Substitutions in a minibinder against CheY

An arginine stands out from a helix of our target, with hydrophobic side chains beside it and more positive charges close by. The target is CheY, the response regulator of bacterial chemotaxis, here from Thermodesulfobacteriota.

Here is the target sequence: MTALAKKIRLLLVDDEDGYLEVLSKRLNKRNLNVTAINNGAEAIQALRKNDYDVAVVDLKMEDMDGIEVLKIFKKMDPSLEVIILTGHGSEQAAREGINMGAFDYLTKPCDLKVLLERIEAAMQAKN

And here is our starting binder, 64 residues long: SRRREREEREARRVGVLIIGEYKEDPDFANVSEEFINEMRAALYTDPEKLRRLVKIFLEKLRKQ

Predicted structure:
Amino acid sequence: MTALAKKIRLLLVDDEDGYLEVLSKRLNKRNLNVTAINNGAEAIQALRKNDYDVAVVDLKMEDMDGIEVLKIFKKMDPSLEVIILTGHGSEQAAREGINMGAFDYLTKPCDLKVLLERIEAAMQAKN
Amino acid sequence: SRRREREEREARRVGVLIIGEYKEDPDFANVSEEFINEMRAALYTDPEKLRRLVKIFLEKLRKQ
């Protein structure tokens, strides 16, 4: 056995504090290790200080565009898999994120089961 | 206004997430089915009530 099952280290970035709080609590209950951050600048600092397996990044944040966060994340750690969350009417920007190296995109509000499936798929793609 | 519209969208997104999670885990934040039903009823029809219900839910969640 190479290692015991290890929690996926998830970097969750979304400037909607209520959504962030509920989502992170639910994901932690499902054996993820969630770092929840409500702006792009602090998310970049978090990646400088710690390692993460998967990031889930809101496309539209007040301080930074989620596409810009994606680009910075991929430059800092090319192995980090990024899932973009998008609101309705932002599908073109989400497809641009895929072209910039995002693993996938999902529309908010998304079913938690679907989000978990995509996070696990992103983790498998790393290996 | 843009702020008001943003707050309404945020409350709706959180409300949808809460309602969905209650079906999977009713013990999620010690809220009743009646509370969830009120939230569901307000989801697209009463933004002020929805924001109040979401605020109450988040306060209960934090006290767990």

That arginine is the target's Arg26. Its neighbours Lys25, Lys29 and Arg30 complete a basic patch, Tyr19, Val22 and Leu23 offer a hydrophobic surface, and nearby loops carry the acidic Asp15, Glu16 and Glu62. The binder meets them with its first and third helices and a loop. Every structure and effect we discuss is computed, not measured. Each step makes one substitution in the best design so far, which we call the parent.

Step 1. If we change the binder's Gly20 to Ala, the variant is predicted to come out far ahead of the parent. Neither residue keeps a steady contact with the target, so contacts don't explain this. Alanine favors a helix much more than glycine does, and it may steady the first helix, which carries much of the interface. We carry Ala20 forward.

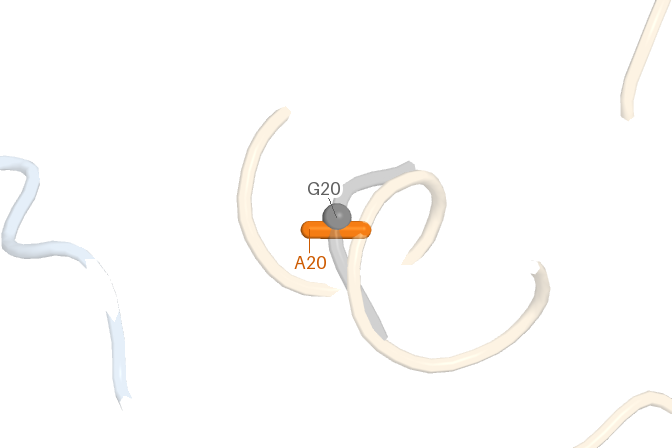
Gly20 to Ala, with no target residue near enough to draw; close-ups show the old side chain in gray, the new one in orange and target residues in blue. Throughout, dashed lines are the polar contacts of just the one model drawn; the text follows the consensus of the predictions, so the two can differ.

Step 2. Phe28 to Val, in the binder's loop, is a predicted loss for binding. The phenylalanine ring lies against the target's Val22 and Arg26, while valine makes no lasting contact. Nearby salt bridges rearrange, and the binder's Asp25 loses its link to Arg26. Valine is probably too short to cover this surface, so Phe28 stays.

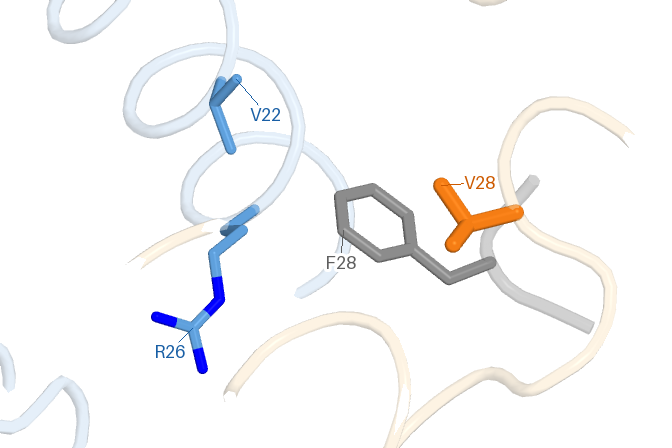
Phe28 to Val, with the target's Val22 and Arg26.

Step 3. We try Leu61 to Val in the binder's third helix, and modelled binding drops sharply. Leucine rests on the target's Val22 and Lys25, whereas valine reaches only Lys25. The lost hydrophobic contact is a likely cause, and valine's branching close to the backbone also suits a helix less well.

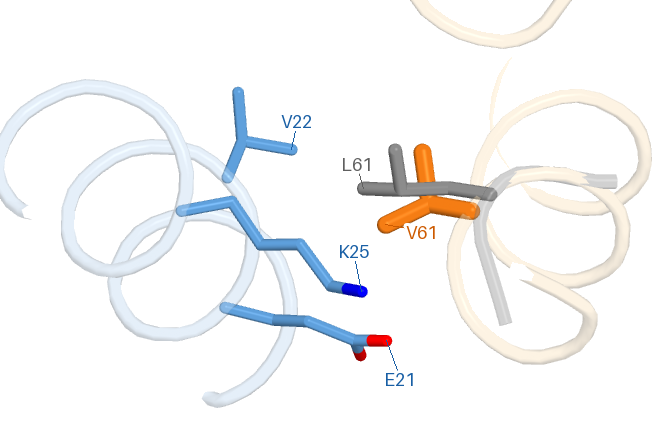
Leu61 to Val, beside the target's Glu21, Val22 and Lys25.

Step 4. Introducing Phe28 to Trp into the binder decreases its predicted affinity. Tryptophan meets the target's Val22 and Arg26 just as phenylalanine does, so the contacts offer no clear reason. Taken together with valine, this suggests a spot that is particular about size and shape.

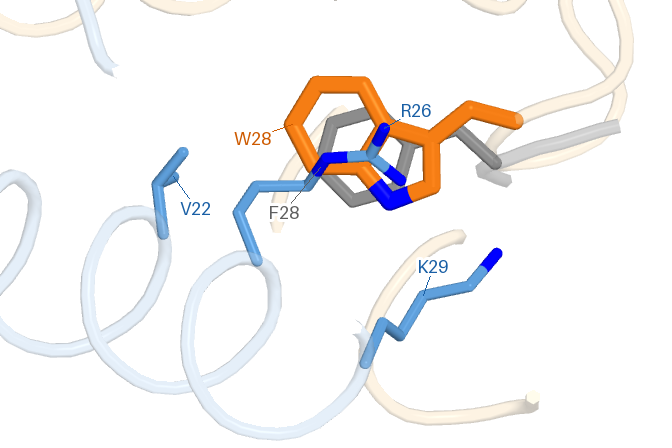
Phe28 to Trp, with the target's Val22, Arg26 and Lys29.

Step 5. The variant Val16 to Leu shows essentially no change in computed affinity. From the binder's first helix, either side chain leans on Pro109 in a target loop. The extra carbon finds no new partner, and the parent keeps its valine.

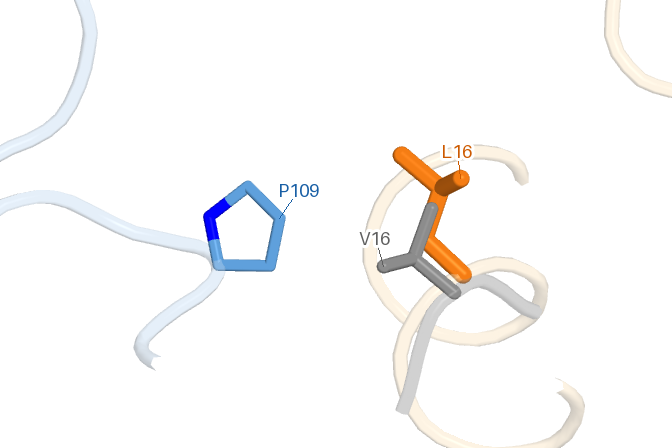
Val16 to Leu, next to the target's Pro109.

Step 6. If we change the binder's Glu21 to Trp, we expect it to fall behind the parent. This first-helix glutamate forms salt bridges with the target's Arg26 and Arg30 and touches Leu112. Tryptophan instead lies across Val22, Lys25 and Arg26, while the binder's Phe28 loses its contacts with Val22 and Arg26. We seem to give up charge pairing for a ring that displaces an existing one.

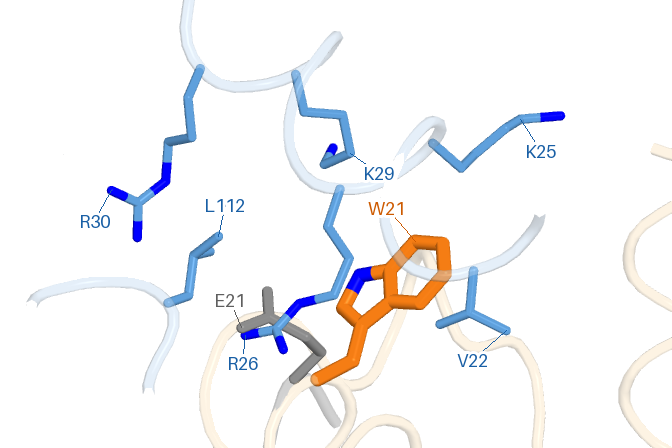
The binder's Glu21 to Trp, among the target's Val22, Lys25, Arg26, Arg30 and Leu112.

Step 7. Leu61 to Phe is a large predicted loss for binding. Leucine sits against the target's Val22 and Lys25, but with phenylalanine the binder cannot be placed reliably, so we have no new contacts to interpret. A rigid ring may fit this spot poorly.

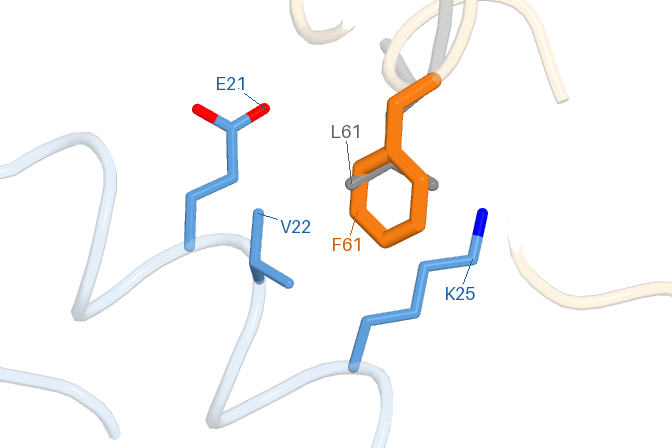
Leu61 to Phe, with the target's Glu21, Val22 and Lys25.

Step 8. We try Phe57 to Trp, also in the binder's third helix, and predicted binding falls steeply. Phe57 only grazes the target's Val22, and the variant's position on the target is uncertain. The larger ring might disturb the binder's own packing, though the contacts cannot tell us.

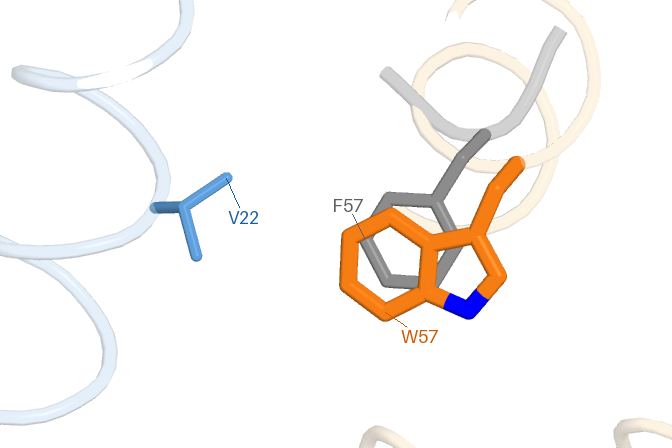
Phe57 to Trp, near the target's Val22.

Step 9. Introducing Glu21 to Gln into the binder greatly decreases its computed affinity. Glutamine has nearly the shape of glutamate but no charge, so it cannot form the salt bridges to the target's Arg26 and Arg30. No trustworthy bound arrangement emerges for this variant. Still, such a small chemical change points to the charge as what matters.

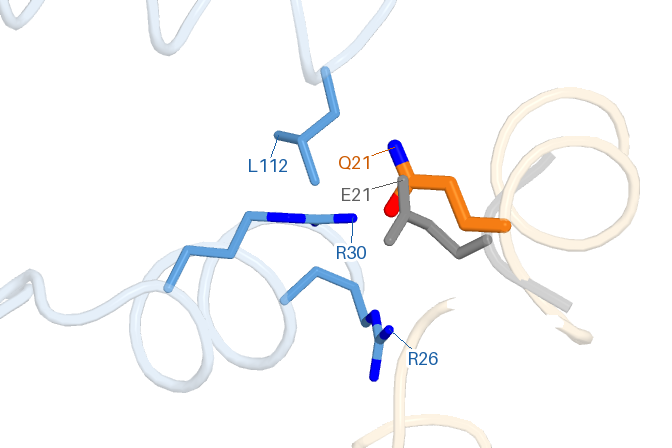
The binder's Glu21 to Gln, laid onto the parent's pose, with the target's Arg26, Arg30 and Leu112.

Step 10. The variant Glu24 to Thr shows a large loss in predicted affinity. At the end of the binder's first helix, Glu24 just brushes the target's Arg30 and Lys113. Threonine gains a hydrogen bond to Arg26, and the binder's Asp27 pairs with the target's Lys29, but the binder's Ile18 comes away from Val22. Perhaps the new contacts cannot repay the removal of a negative charge near so many basic residues.

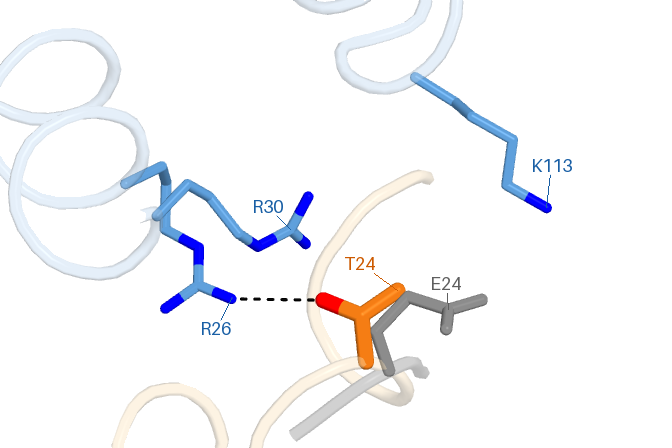
Glu24 to Thr, with the target's Arg26, Arg30 and Lys113.

Step 11. If we change Glu24 to Ser, the prediction puts it far behind the parent. Serine makes only glancing contact with the target's Arg26 and Arg30, and glutamate's contacts are faint too, so they explain little. Serine and threonine both lack the charge and both favor a helix less than glutamate does. Either property could account for the two results.

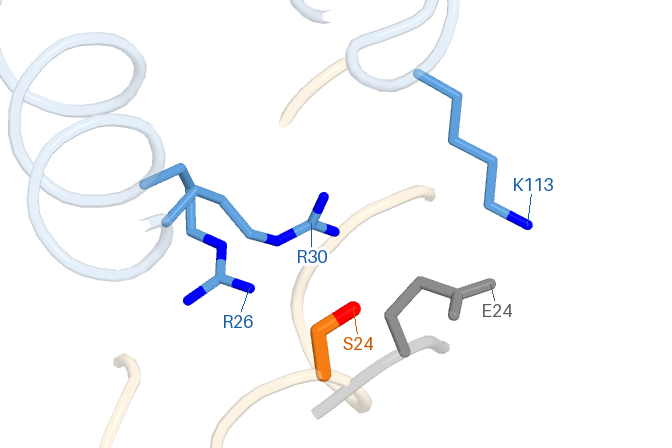
Glu24 to Ser, beside the target's Arg26, Arg30 and Lys113.

Step 12. Phe28 to Asp is a large loss for modelled binding. Aspartate forms salt bridges with the target's Lys25 and Lys29, but the ring's packing against Val22 and Arg26 is gone, as is the bridge from the binder's Asp25 to Arg26. Even beside a basic patch, a well-fitted hydrophobic ring appears to be worth more than another acid.

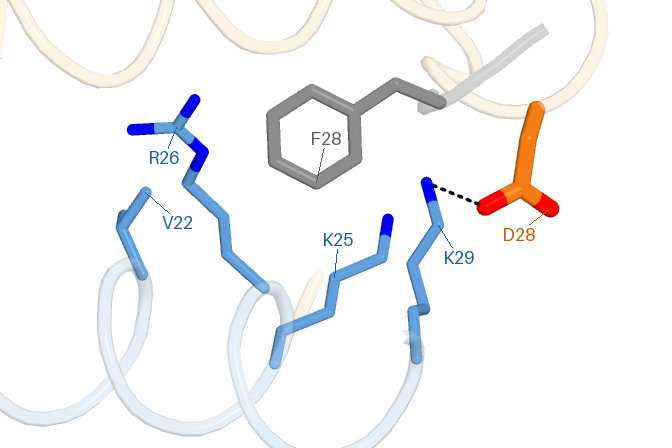
Phe28 to Asp, with the target's Val22, Lys25, Arg26 and Lys29.

Step 13. We try Arg13 to His in the binder's first helix, and predicted binding rises. Arginine forms a salt bridge with the target's Glu16 and touches Tyr19, Lys108 and Pro109, but it holds its positive charge close to that of Lys108. Histidine hydrogen-bonds to Glu16 and stays against Tyr19 and Lys108. Being mostly neutral, it plausibly relieves the repulsion while keeping a polar link. His13 joins Ala20 in the parent.

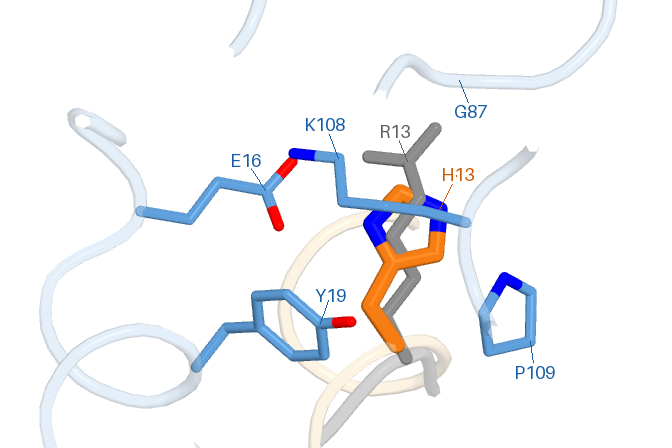
Arg13 to His, among the target's Glu16, Tyr19, Lys108 and Pro109.

Step 14. Introducing Leu61 to Phe into this new parent decreases its expected affinity. This time we can read the contacts, and both side chains meet the target's Glu21, Val22 and Lys25. Unchanged partners don't explain the loss, but with valine also behind, leucine's length and shape seem to fit best.

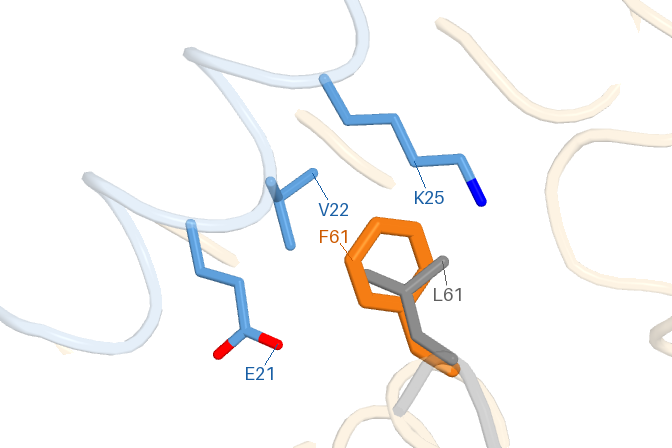
Leu61 to Phe in the His13 parent, with the target's Glu21, Val22 and Lys25.

Step 15. The variant Val16 to Ser shows a loss in computed affinity. Serine still touches the target's Pro109, but it offers a small polar group to a nonpolar ring. Since leucine does about as well as valine, hydrophobic character probably counts for more here than exact size.

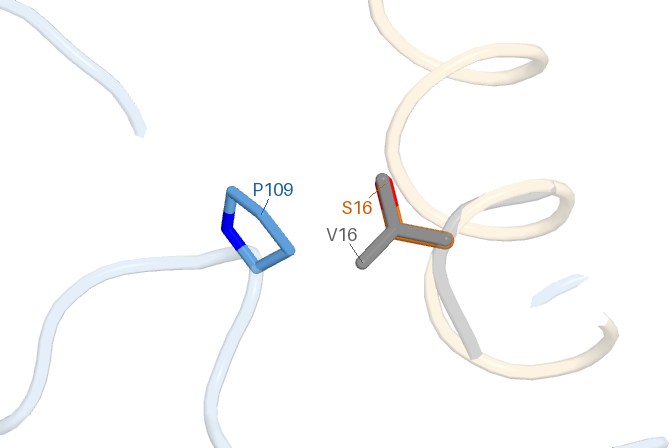
Val16 to Ser, next to the target's Pro109.

Step 16. If we change the binder's Leu17 to Gln, it is expected to land far behind the parent. Leucine reaches from the first helix onto the target's Tyr19, Val22 and Leu23. Glutamine keeps those partners, adds Arg26 and hydrogen-bonds to the backbone of Tyr19 and Leu23, while the binder's Asp25 loses its bridge to Arg26. Stripping water from an amide on this hydrophobic surface likely costs more than the new bonds return.

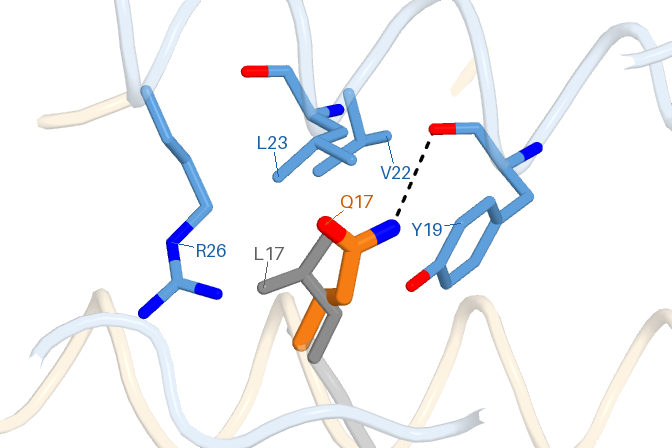
Leu17 to Gln, with the target's Tyr19, Val22, Leu23 and Arg26.

Step 17. The binder's Glu21 to His is a large predicted loss for binding. Histidine stays against the target's Leu112 and hydrogen-bonds to its backbone, but the salt bridges to Arg26 and Arg30 disappear. New links elsewhere, to the target's Lys25 and Lys29, do not make up the difference. As with tryptophan and glutamine, the missing negative charge is the likeliest reason.

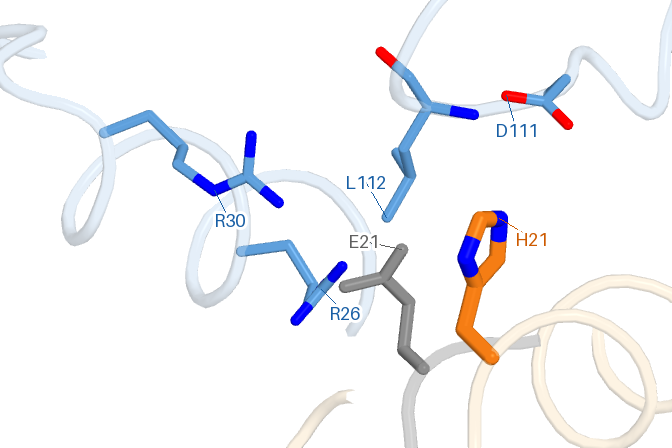
The binder's Glu21 to His, with the target's Arg26, Arg30, Asp111 and Leu112.

Our best design therefore carries Gly20 to Ala and Arg13 to His, and it is predicted to bind far better than the start, with a confidently modelled interface.

Here is its sequence: SRRREREEREARHVGVLIIAEYKEDPDFANVSEEFINEMRAALYTDPEKLRRLVKIFLEKLRKQ

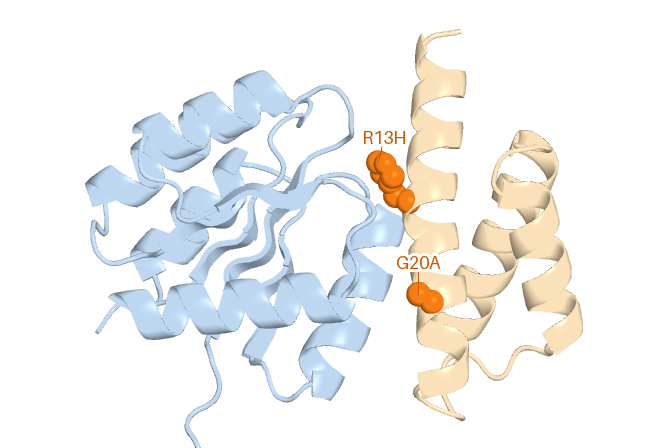
The whole final complex, with the target in pale blue, the binder in pale orange and the substituted His13 and Ala20 side chains as orange spheres.

So what does this target want from a binder? On its hydrophobic surface, the predictions favor nonpolar side chains of a particular fit, with the binder's Leu17, Phe28 and Leu61 converging on the target's Val22. Binder position 16 takes valine or leucine against the target's Pro109. Facing the target's Arg26 and Arg30, the predictions favor glutamate at binder position 21, with another nearby at 24. They prefer histidine to arginine at position 13, between the target's Glu16 and Lys108, and alanine to glycine at position 20, probably to support the helix.

They advise against removing either of those glutamates, putting polar groups at binder positions 16, 17 or 28, shrinking or enlarging Phe28 or Leu61, and enlarging Phe57. In these predictions, a new hydrogen bond or salt bridge does not pay for giving up a well-fitted hydrophobic side chain.